The target was a restriction endonuclease domain-containing protein from Gammaproteobacteria: MEIDYLVHVVNIPADLMEASKNTNSDLYRTYEIYQLLVKSRLLWKVWYIDEYARVWLEVNLVNEQGESEFHTIALDEGTYLKVRDEPYKVLNELT

The starting antibody Fv, numbered sequentially along each chain, was: VH: EVQLQQSGPELVKPGASVKISCKASGYIYSYFPVNWMKQSPEKSLEWIGEIDPKTGKTTDNQKFKAKATLTVDKSSSTAYMQLKSLTSEDSAVYYCARGGYFYWGQGTSVTVSS VL: DIVLTQSPASLAVSLGQRATISCRASESIYKKKQNRLQWYQQKPGQPPKVLIYAATRLFSGVPARFSGSGSGTDFSLNIHPVEEDDIAMYFCQQSVNGRVTFGGGTKLEIK

Co-folded model of the target and the binder:
């Protein structure tokens, strides 16, 4: 696993799901972003792998107020699948 | 949004102890170690140590092992650093940061004055 | 511990010109297929703010006039064009094997 690999996020961690049952929880927004990752069924590019070997994703979105939001999400083991054993090809830069 | 809120400035006498807090919000606290750094006036940053909120286990810079004690309170998502036997050399700004070092607290100034 | 040596300690640059700051590690900080180097900007009374991660990658919200280069032991931060807002201290940092060290810092001033 390296930066620029593609992953598919398939699960939300159980403790995050439990903590987010209260919509006033300070974890509720993190749960919503994780839910977006899983429900989107998109492939996500690995943004960073930290010194603890955690895979991080970057999520950029526009909120209801039209403001940009930047989120970095560290993925738990068992919540994602590697799409292939190679980094994302730089096709976007060719087209 | 990830935030690390540190306790306010401390003015203390030599030989005293101080306990600095670092309250985390916006992420699952047990998922990330908390790190502590010292920045003396006109000096580079020095890493003091790291604490794993899940286990309470620390990894310490040997230079600070006798000076600093790191603890966590998981129920309040708060890390603490206690500095003991303070001298003028301990006067500095102290920072907490979440593992990965993308998010830092605002800093806590400690001034040791007779 | 891995020693990070920054140079220069102080740098004065005219507005619009290029500033280059060097960071050299005493041993390779390329681990687990990443260069474990971050660059920070610090203004007086503020915590360090990350500019560059993984030696070459721009952190979100950081202006594109900041860039990082290098691999293994030799790294550079470039600022081009230098603007007045760039007056600050700059630090490199490594976090290999869970033991963190920082470079000595570089003070950037406008000439």
């Amino acid at each position: 696993m390296e930066i620029d690999y593609l992953v598919h996020v398939v699960n939300i961690p159980a403790d995050l799901m439990e903590a987010s049952k209260n919509t006033n929880s300070d974890l509720y927004r993190t749960y919503e972003i994780y839910q977006l990752l899983v429900k989107s069924r998109l492939l996500w590019k690995v943004w960073y792998i930290d010194e603890y070997a955690r895979v991080w994703l970057e999520v950029n979105l526009v909120n209801e107020q039209g403001e940009s939001e930047f989120h970095t999400i560290a993925l738990d083991e068992g919540t994602y699948l590697k799409v292939r054993d190679e980094p994302y090809k730089v096709l976007n830069e060719l087209t | 949004e990830v935030q690390l809120q540190q306790s306010g400035p401390e003015l203390v006498k030599p030989g005293a102890s101080v306990k600095i807090s670092c309250k985390a919000s916006g992420y699952i606290y047990s998922y990330f170690p908390v790190n502590w750094m010292k920045q003396s006036p006109e000096k580079s940053l020095e890493w003091i140590g790291e604490i794993d909120p899940k286990t309470g286990k620390t990894t310490d810079n040997q230079k600070f092992k006798a000076k600093a004690t790191l603890t966590v309170d998981k129920s309040s998502s708060t890390a603490y650093m206690q500095l003991k036997s303070l001298t003028s050399e301990d006067s500095a700004v102290y920072y907490c940061a979440r593992g990965g070092y993308f998010y830092w607290g605002q800093g806590t100034s400690v001034t040791v004055s007779s | 511990d891995i020693v990070l040596t920054q140079s220069p300690a102080s740098l004065a640059v005219s507005l619009g010109q290029r500033a280059t700051i060097s960071c050299r590690a005493s041993e390779s900080i390329y681990k687990k297929k990443q260069n474990r180097l971050q660059w920070y900007q610090q203004k007086p009374g503020q915590p360090p703010k990350v500019l560059i991660y993984a030696a070459t990658r721009l952190f979100s919200g950081v202006p594109a006039r900041f860039s990082g280069s290098g691999s293994g032991t030799d790294f550079s931060l470039n600022i081009h064009p230098v603007e007045e807002d760039d007056i600050a201290m700059y630090f490199c940092q490594q976090s290999v094997n869970g033991r963190v060290t920082f470079g000595g810092g570089t003070k950037l001033e406008i000439k």

All structures and binding outcomes here were computed, and none was checked by experiment.

The first mutant was heavy Phe32Tyr/Pro33His/Gly99Pro. In CDR-H1, Phe32 had packed against target Trp56 and Ala74, and Pro33 against target Tyr52, while Gly99 in CDR-H3 had grazed target Tyr52 and Trp56. It ranked better and became the parent sequence. Tyr32 and His33 kept the old packing, and Tyr32 also reached target Arg54. The pose shifted, giving heavy Lys54 a salt bridge to target Asp15, so the gain may have come from reseating the antibody as a whole.

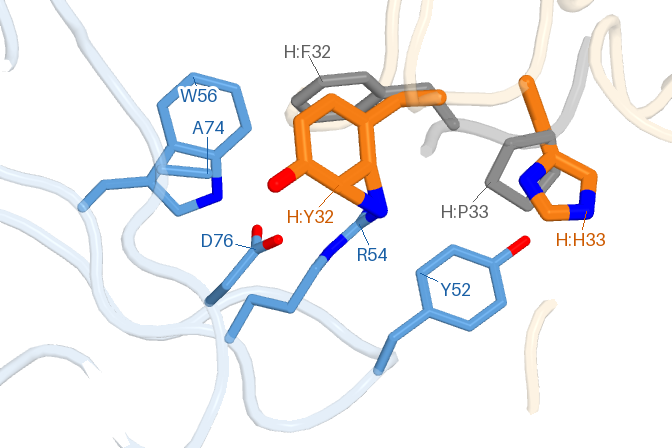
Heavy Phe32Tyr/Pro33His near target Tyr52, Arg54, Trp56 and Ala74, with old side chains gray, new ones orange and target residues blue. Only one of the repeated predictions is pictured each time, with dashes for its possible hydrogen bonds; the description keeps to bonds found in a majority of the models.

Next came heavy Tyr29Trp/Tyr32Met with light Arg36Ile. Tyr29 had rested on target Thr30, Tyr32 on target Arg54, Trp56 and Ala74, and Arg36 had hydrogen-bonded to the backbone of target Ile49 and Asp50. This mutant ranked worse. Met32 preserved the packing, but Trp29 only brushed target Leu27. Isoleucine cannot donate side-chain hydrogen bonds, making the loss of Arg36 a plausible cause.

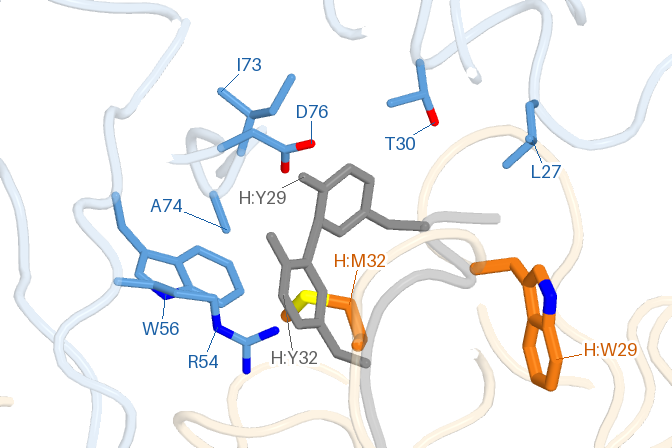
Heavy Tyr29Trp/Tyr32Met near target Leu27, Thr30, Arg54 and Trp56.

Light Tyr53Ile/Arg57Lys changed a framework tyrosine that had packed on target Trp47 and Tyr48 and hydrogen-bonded to Trp47, and a CDR-L2 arginine that had lain on target Ile3 and paired with Asp4. The result ranked worse. Ile53 kept the packing without the hydrogen bonds, and Lys57 moved onto target Trp47, giving up the salt bridge. Hydrophobic bulk and positive charge were apparently insufficient without the original polar geometry.

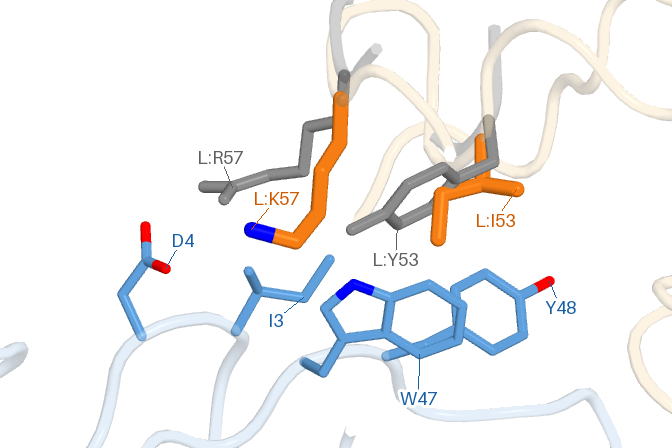
Light Tyr53Ile/Arg57Lys near target Ile3, Asp4, Trp47 and Tyr48.

Heavy Ser30Gln/His33Phe was combined with light Gln34Asn. Ser30 had made no stable contact, His33 had touched target Tyr52, and Gln34 in CDR-L1 had packed on target Ile3, Tyr48 and Ile49, hydrogen-bonding to the Ile49 backbone. The mutant ranked far worse. No reliable pose emerged, so the contacts could not identify the damaging substitution.

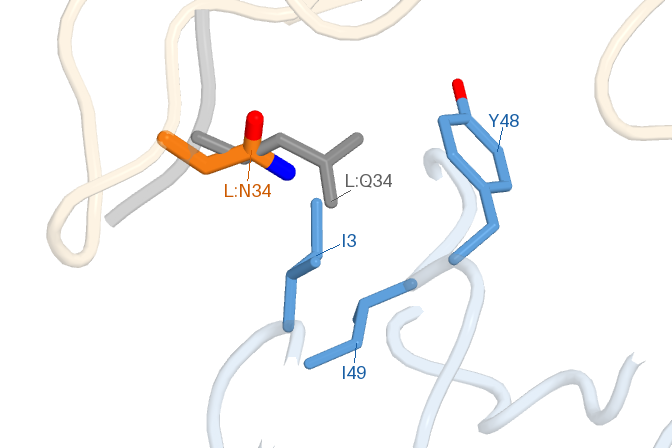
Light Gln34Asn with target Ile3, Tyr48 and Ile49.

Heavy Lys54Arg with light Lys33Ile altered the lysines that had formed salt bridges with target Asp15 and Glu2, respectively. It ranked worse than the parent sequence. The new arginine paired with both target Asp15 and Asp76, but heavy Tyr31 stopped packing on Asp15, and Ile33 touched target Glu2 with no charge to offer. Those losses may have outweighed the added pairing.

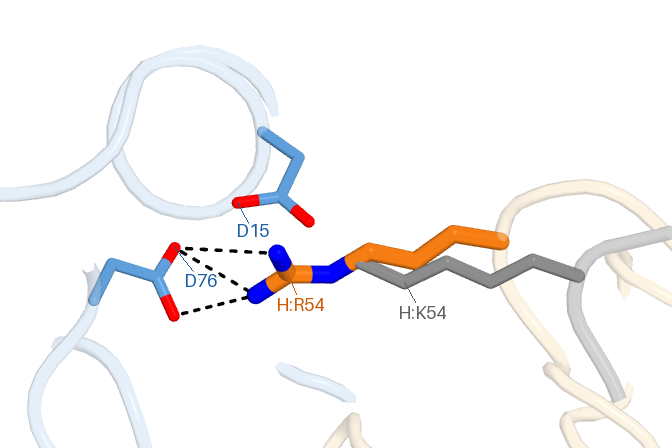
Heavy Lys54Arg beside target Asp15 and Asp76.

In heavy Tyr29Ala/Ser30Asp, the tyrosine had leaned on target Thr30 and the serine had lacked a steady partner. The ranking stayed about the same, and the parent sequence was retained. Both new residues merely skimmed target Leu27, suggesting that this stretch of CDR-H1 contributed little and did not need a ring.

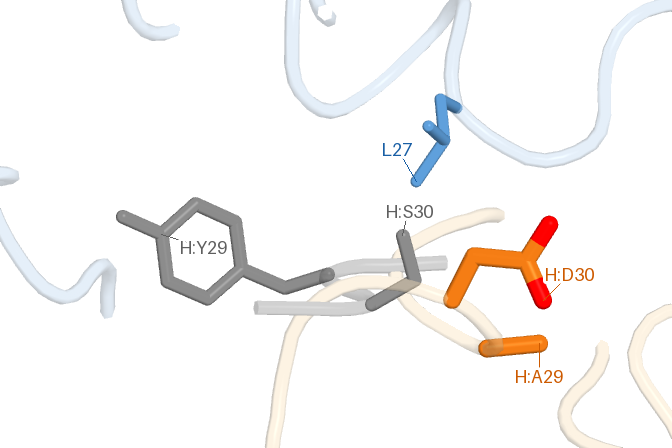
Heavy Tyr29Ala/Ser30Asp near target Leu27, with the old binder overlaid on the new pose.

Heavy Tyr29Asp with light Arg57Ile replaced the same tyrosine, along with the arginine that had contacted target Ile3 and Asp4. This pair ranked worse. Asp29 packed on target Leu27 and hydrogen-bonded to Thr30, while Ile57 held on to target Ile3 alone. Since heavy position 29 had tolerated alanine, the missing salt bridge to target Asp4 was the likelier cause.

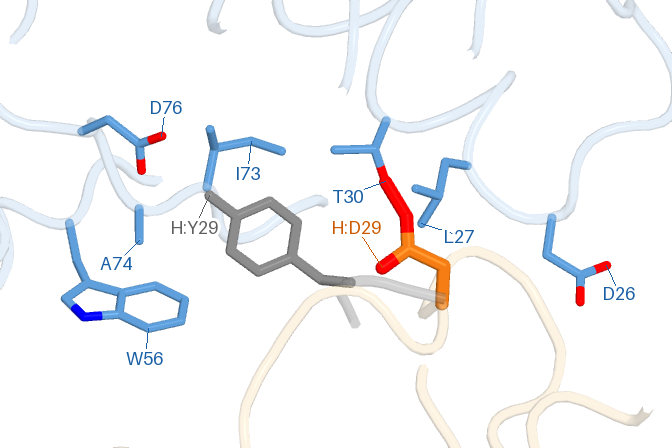
Heavy Tyr29Asp near target Asp26, Leu27 and Thr30.

Heavy His33Asn with light Gln34Ile removed the ring lying on target Tyr52 and the amide bonded to the target Ile49 backbone. The mutant ranked level with the parent sequence and was not kept. Asn33 found no lasting contact. Ile34 packed on target Ile3 and Ile49, and light Arg36 traded its bond to the target Asp50 backbone for one to Tyr48. Aliphatic packing seemed an acceptable replacement for the glutamine, although opposing effects could have cancelled.

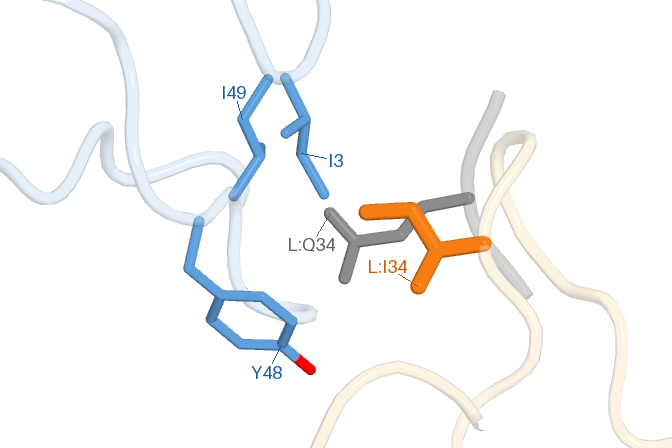
Light Gln34Ile against target Ile3, Tyr48 and Ile49.

Heavy Tyr32Arg/Tyr101Leu exchanged the tyrosine on target Arg54, Trp56 and Ala74 and another that had only grazed target Glu51. Again the ranking hardly moved, and the parent sequence stood. Arg32 formed a salt bridge with target Asp76 but also pressed against target Arg54, so attraction and repulsion may have balanced. Leu101 had no stable partner.

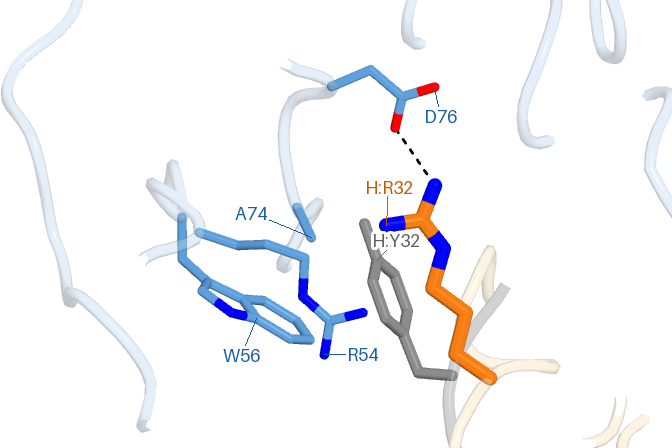
Heavy Tyr32Arg among target Arg54, Trp56, Ala74 and Asp76.

Heavy Gly100Ala was paired with light Tyr53Asp. The glycine had lightly touched target Tyr48 and Glu51, and the tyrosine had gripped target Trp47 and Tyr48. Together they ranked worse. Ala100 gained packing on target Trp47, Tyr48 and Trp56, but Asp53 scarcely reached Tyr48. As with isoleucine, the tyrosine's hydrogen bonds were gone, and a short carboxylate was probably a poor cover for this aromatic patch.

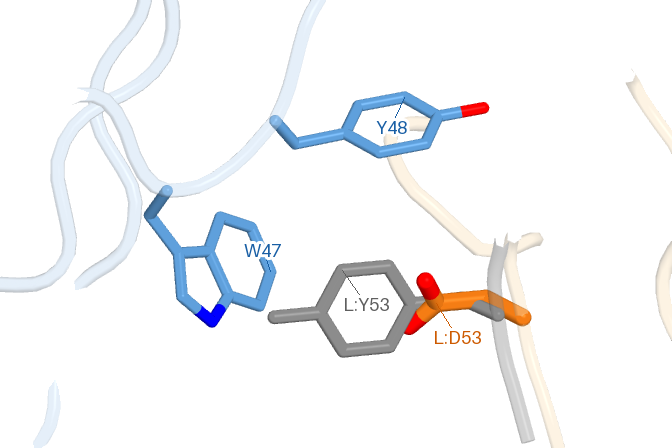
Light Tyr53Asp beside target Trp47 and Tyr48.

Heavy Tyr32Asp with light Gln34Tyr/Arg36Glu changed the ring on target Arg54, Trp56 and Ala74, and the CDR-L1 residues that had bonded to the backbone around target Ile49. It ranked far worse, and no trustworthy pose was obtained. Adding carboxylates near target Asp76, Asp50 and Glu51 could have been repulsive, though the bulk of the new tyrosine was also suspect.

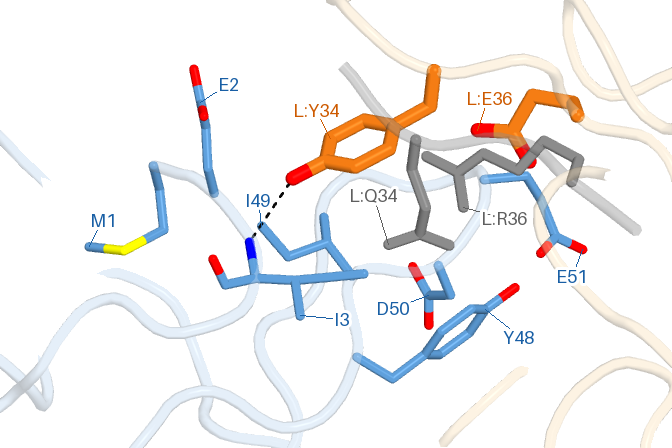
Light Gln34Tyr/Arg36Glu near target Ile3, Tyr48, Ile49, Asp50 and Glu51.

The next mutant carried heavy Tyr31Met/Pro99Gln and light Gln38Met. Tyr31 had hydrogen-bonded to target Asp15 and packed on it and Leu16, whereas Pro99 and Gln38 had just brushed target Arg54 and Tyr48, respectively. This too ranked far worse, leaving the pose uncertain. Tyr31 had the most contact to lose, but removing the proline might also have loosened CDR-H3.

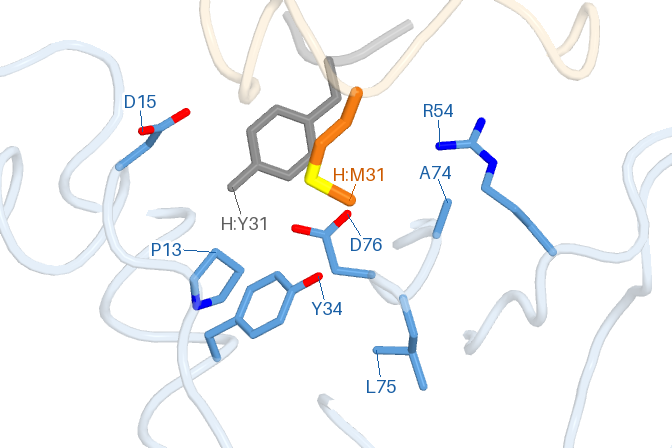
Heavy Tyr31Met near target Pro13, Asp15, Arg54 and Asp76.

Light Gln34Ile returned, now with heavy Phe102His. The glutamine had contacted target Ile3, Tyr48 and Ile49, and the phenylalanine in CDR-H3 had packed on target Trp47 and Tyr48. The combination ranked better, and both substitutions entered the parent sequence. His102 stayed on target Trp47, Ile34 lay against target Ile3 and Ile49, and light Arg36 again hydrogen-bonded to target Tyr48. The earlier neutral result with Ile34 hinted at a role for His102, but His33Asn could have masked a benefit then, and the contacts did not settle it.

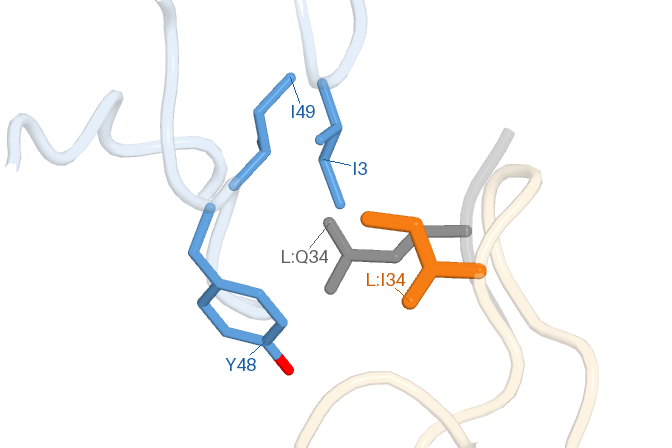
Light Gln34Ile alongside target Ile3, Tyr48 and Ile49.

Heavy Tyr29Asp was then tried with light Arg57Glu. Tyr29 now only skimmed target Leu27 and Thr30, while Arg57 still lay on target Ile3 and paired with Asp4. The mutant ranked far worse and could not be placed with confidence. Asp29 had been accommodated before, so the likelier culprit was the glutamate, which would confront target Asp4 with a like charge.

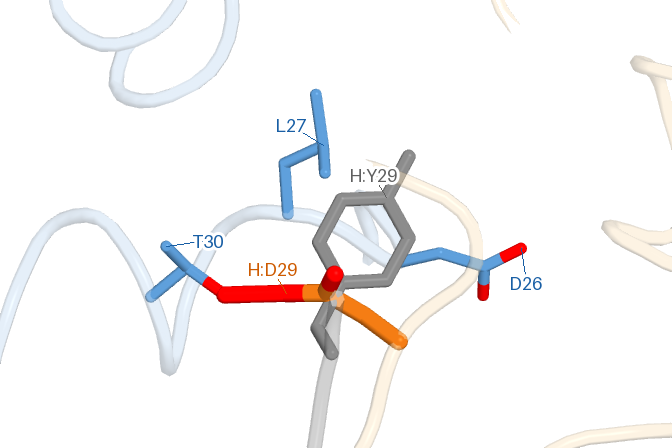
Heavy Tyr29Asp with target Asp26, Leu27 and Thr30.

In heavy Tyr29Thr/Tyr31Thr with light Arg36Ile, Tyr29 had been marginal, Tyr31 had packed on target Asp15, Leu16 and Leu27, and Arg36 had hydrogen-bonded to target Tyr48 and the Ile49 backbone. These substitutions ranked far worse. Thr29 settled on target Thr30 and Ile73, but Thr31 kept none of the ring's packing, bonding only through its backbone to target Arg54. Ile36 touched target Glu51, and heavy Lys54 lost its salt bridge to target Asp15. Anchors on both chains had probably been removed at once.

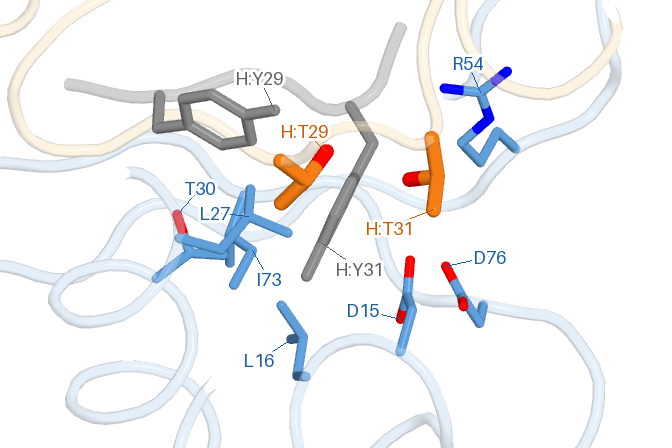
Heavy Tyr29Thr/Tyr31Thr near target Asp15, Leu16, Leu27, Thr30 and Arg54.

Light Ala54Glu/Asn97Thr involved residues with only glancing contacts, the alanine with target Ile3 and Tyr48 and the asparagine with target Glu51. It ranked far worse, with no dependable pose. Ala54 may have occupied a space too tight and nonpolar for glutamate, although an effect of Thr97 could not be excluded.

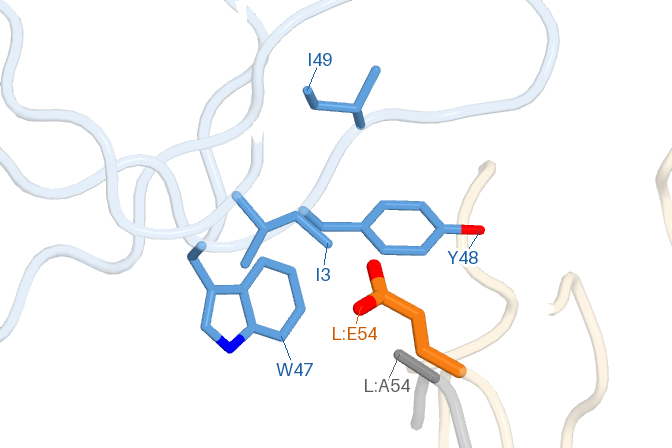
Light Ala54Glu near target Ile3, Trp47, Tyr48 and Ile49.

Heavy Tyr101Arg with light Gly98Leu replaced a CDR-H3 tyrosine with no steady contact and a CDR-L3 glycine that had barely reached target Glu51. The mutant ranked better and took over as the parent sequence. Leu98 packed on target Glu51 and Tyr52, while Arg101 only approached Glu51. Heavy Pro99 and His102 gained packing on target Trp56, and light Ile34 on target Tyr48. The leucine plausibly filled unused space, and the arginine's charge may have suited the acidic loop.

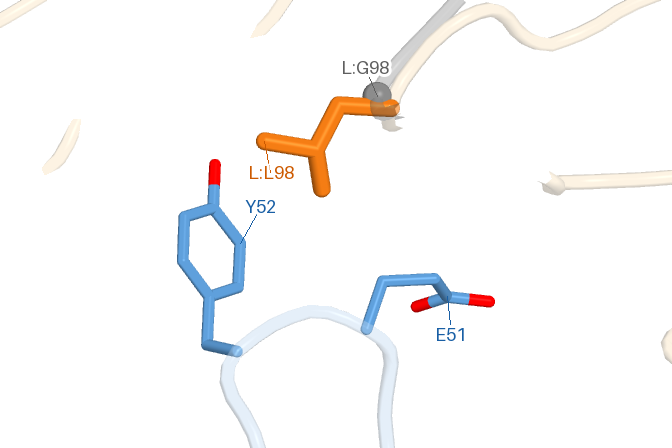
Light Gly98Leu against target Glu51 and Tyr52.

Heavy Tyr32Phe/His102Phe with light Ile34Glu restored both original phenylalanines and introduced an acid. By now Tyr32 had come to pack on target Ile73 and Ala74 and hydrogen-bond to the Ala74 backbone. His102 had packed on target Trp47, Trp56 and Thr72 and hydrogen-bonded to Thr72, and Ile34 had covered target Ile3, Tyr48 and Ile49. The mutant ranked far worse. Phe32 lay on target Trp56 and Phe102 on target Trp47 and Tyr48, neither able to make those hydrogen bonds, and Glu34 retained only target Ile3. Lost polar contacts and a charge on a hydrophobic patch could both have contributed.

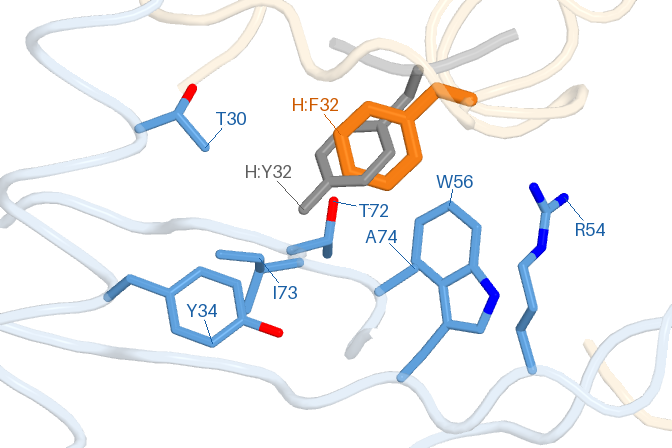
Heavy Tyr32Phe near target Trp56, Thr72, Ile73 and Ala74.

The best design therefore carried heavy Phe32Tyr/Pro33His/Gly99Pro/Tyr101Arg/Phe102His and light Gln34Ile/Gly98Leu. It ranked far better than the start, with moderate confidence in its predicted interface: VH: EVQLQQSGPELVKPGASVKISCKASGYIYSYYHVNWMKQSPEKSLEWIGEIDPKTGKTTDNQKFKAKATLTVDKSSSTAYMQLKSLTSEDSAVYYCARPGRHYWGQGTSVTVSS VL: DIVLTQSPASLAVSLGQRATISCRASESIYKKKINRLQWYQQKPGQPPKVLIYAATRLFSGVPARFSGSGSGTDFSLNIHPVEEDDIAMYFCQQSVNLRVTFGGGTKLEIK

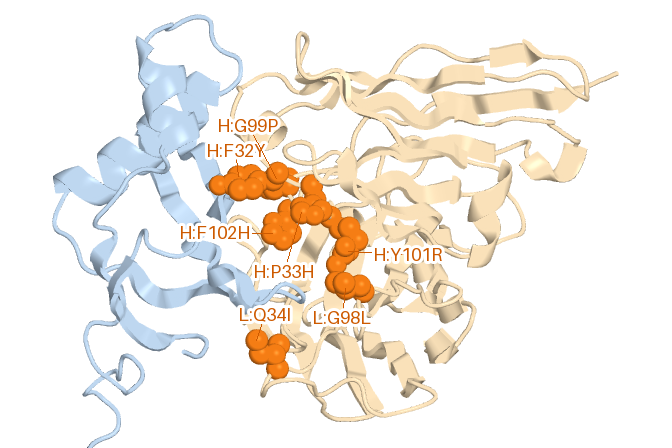
The final complex, with the target pale blue, the binder pale orange and side chains differing from the start as orange spheres.

The predictions favored a binder that covered the target's aromatic and aliphatic patches while hydrogen-bonding at their edges, although no substitution was tested alone. On the heavy chain, that meant Tyr31 against target Asp15, Leu16, Leu27 and Asp76, and rings with polar groups at positions 32 and 102, reaching the target Ala74 backbone and Thr72. On the light chain, it meant Tyr53 on target Trp47 and Tyr48, Arg36 bonding to target Tyr48 and the Ile49 backbone, and aliphatic side chains at position 34, by target Ile3 and Ile49, and position 98, by target Glu51 and Tyr52.

The target's acidic residues were best met by positive charges: light Lys33 at Glu2, light Arg57 at Asp4, and heavy Lys54 near Asp15 and Asp76. Heavy positions 29 and 30 appeared more forgiving. The models argued against replacing heavy Tyr31 or light Tyr53, Arg36 and Arg57, and against acidic side chains at heavy position 32 or light positions 34, 36, 53, 54 and 57, each of which appeared only in mutants that ranked worse.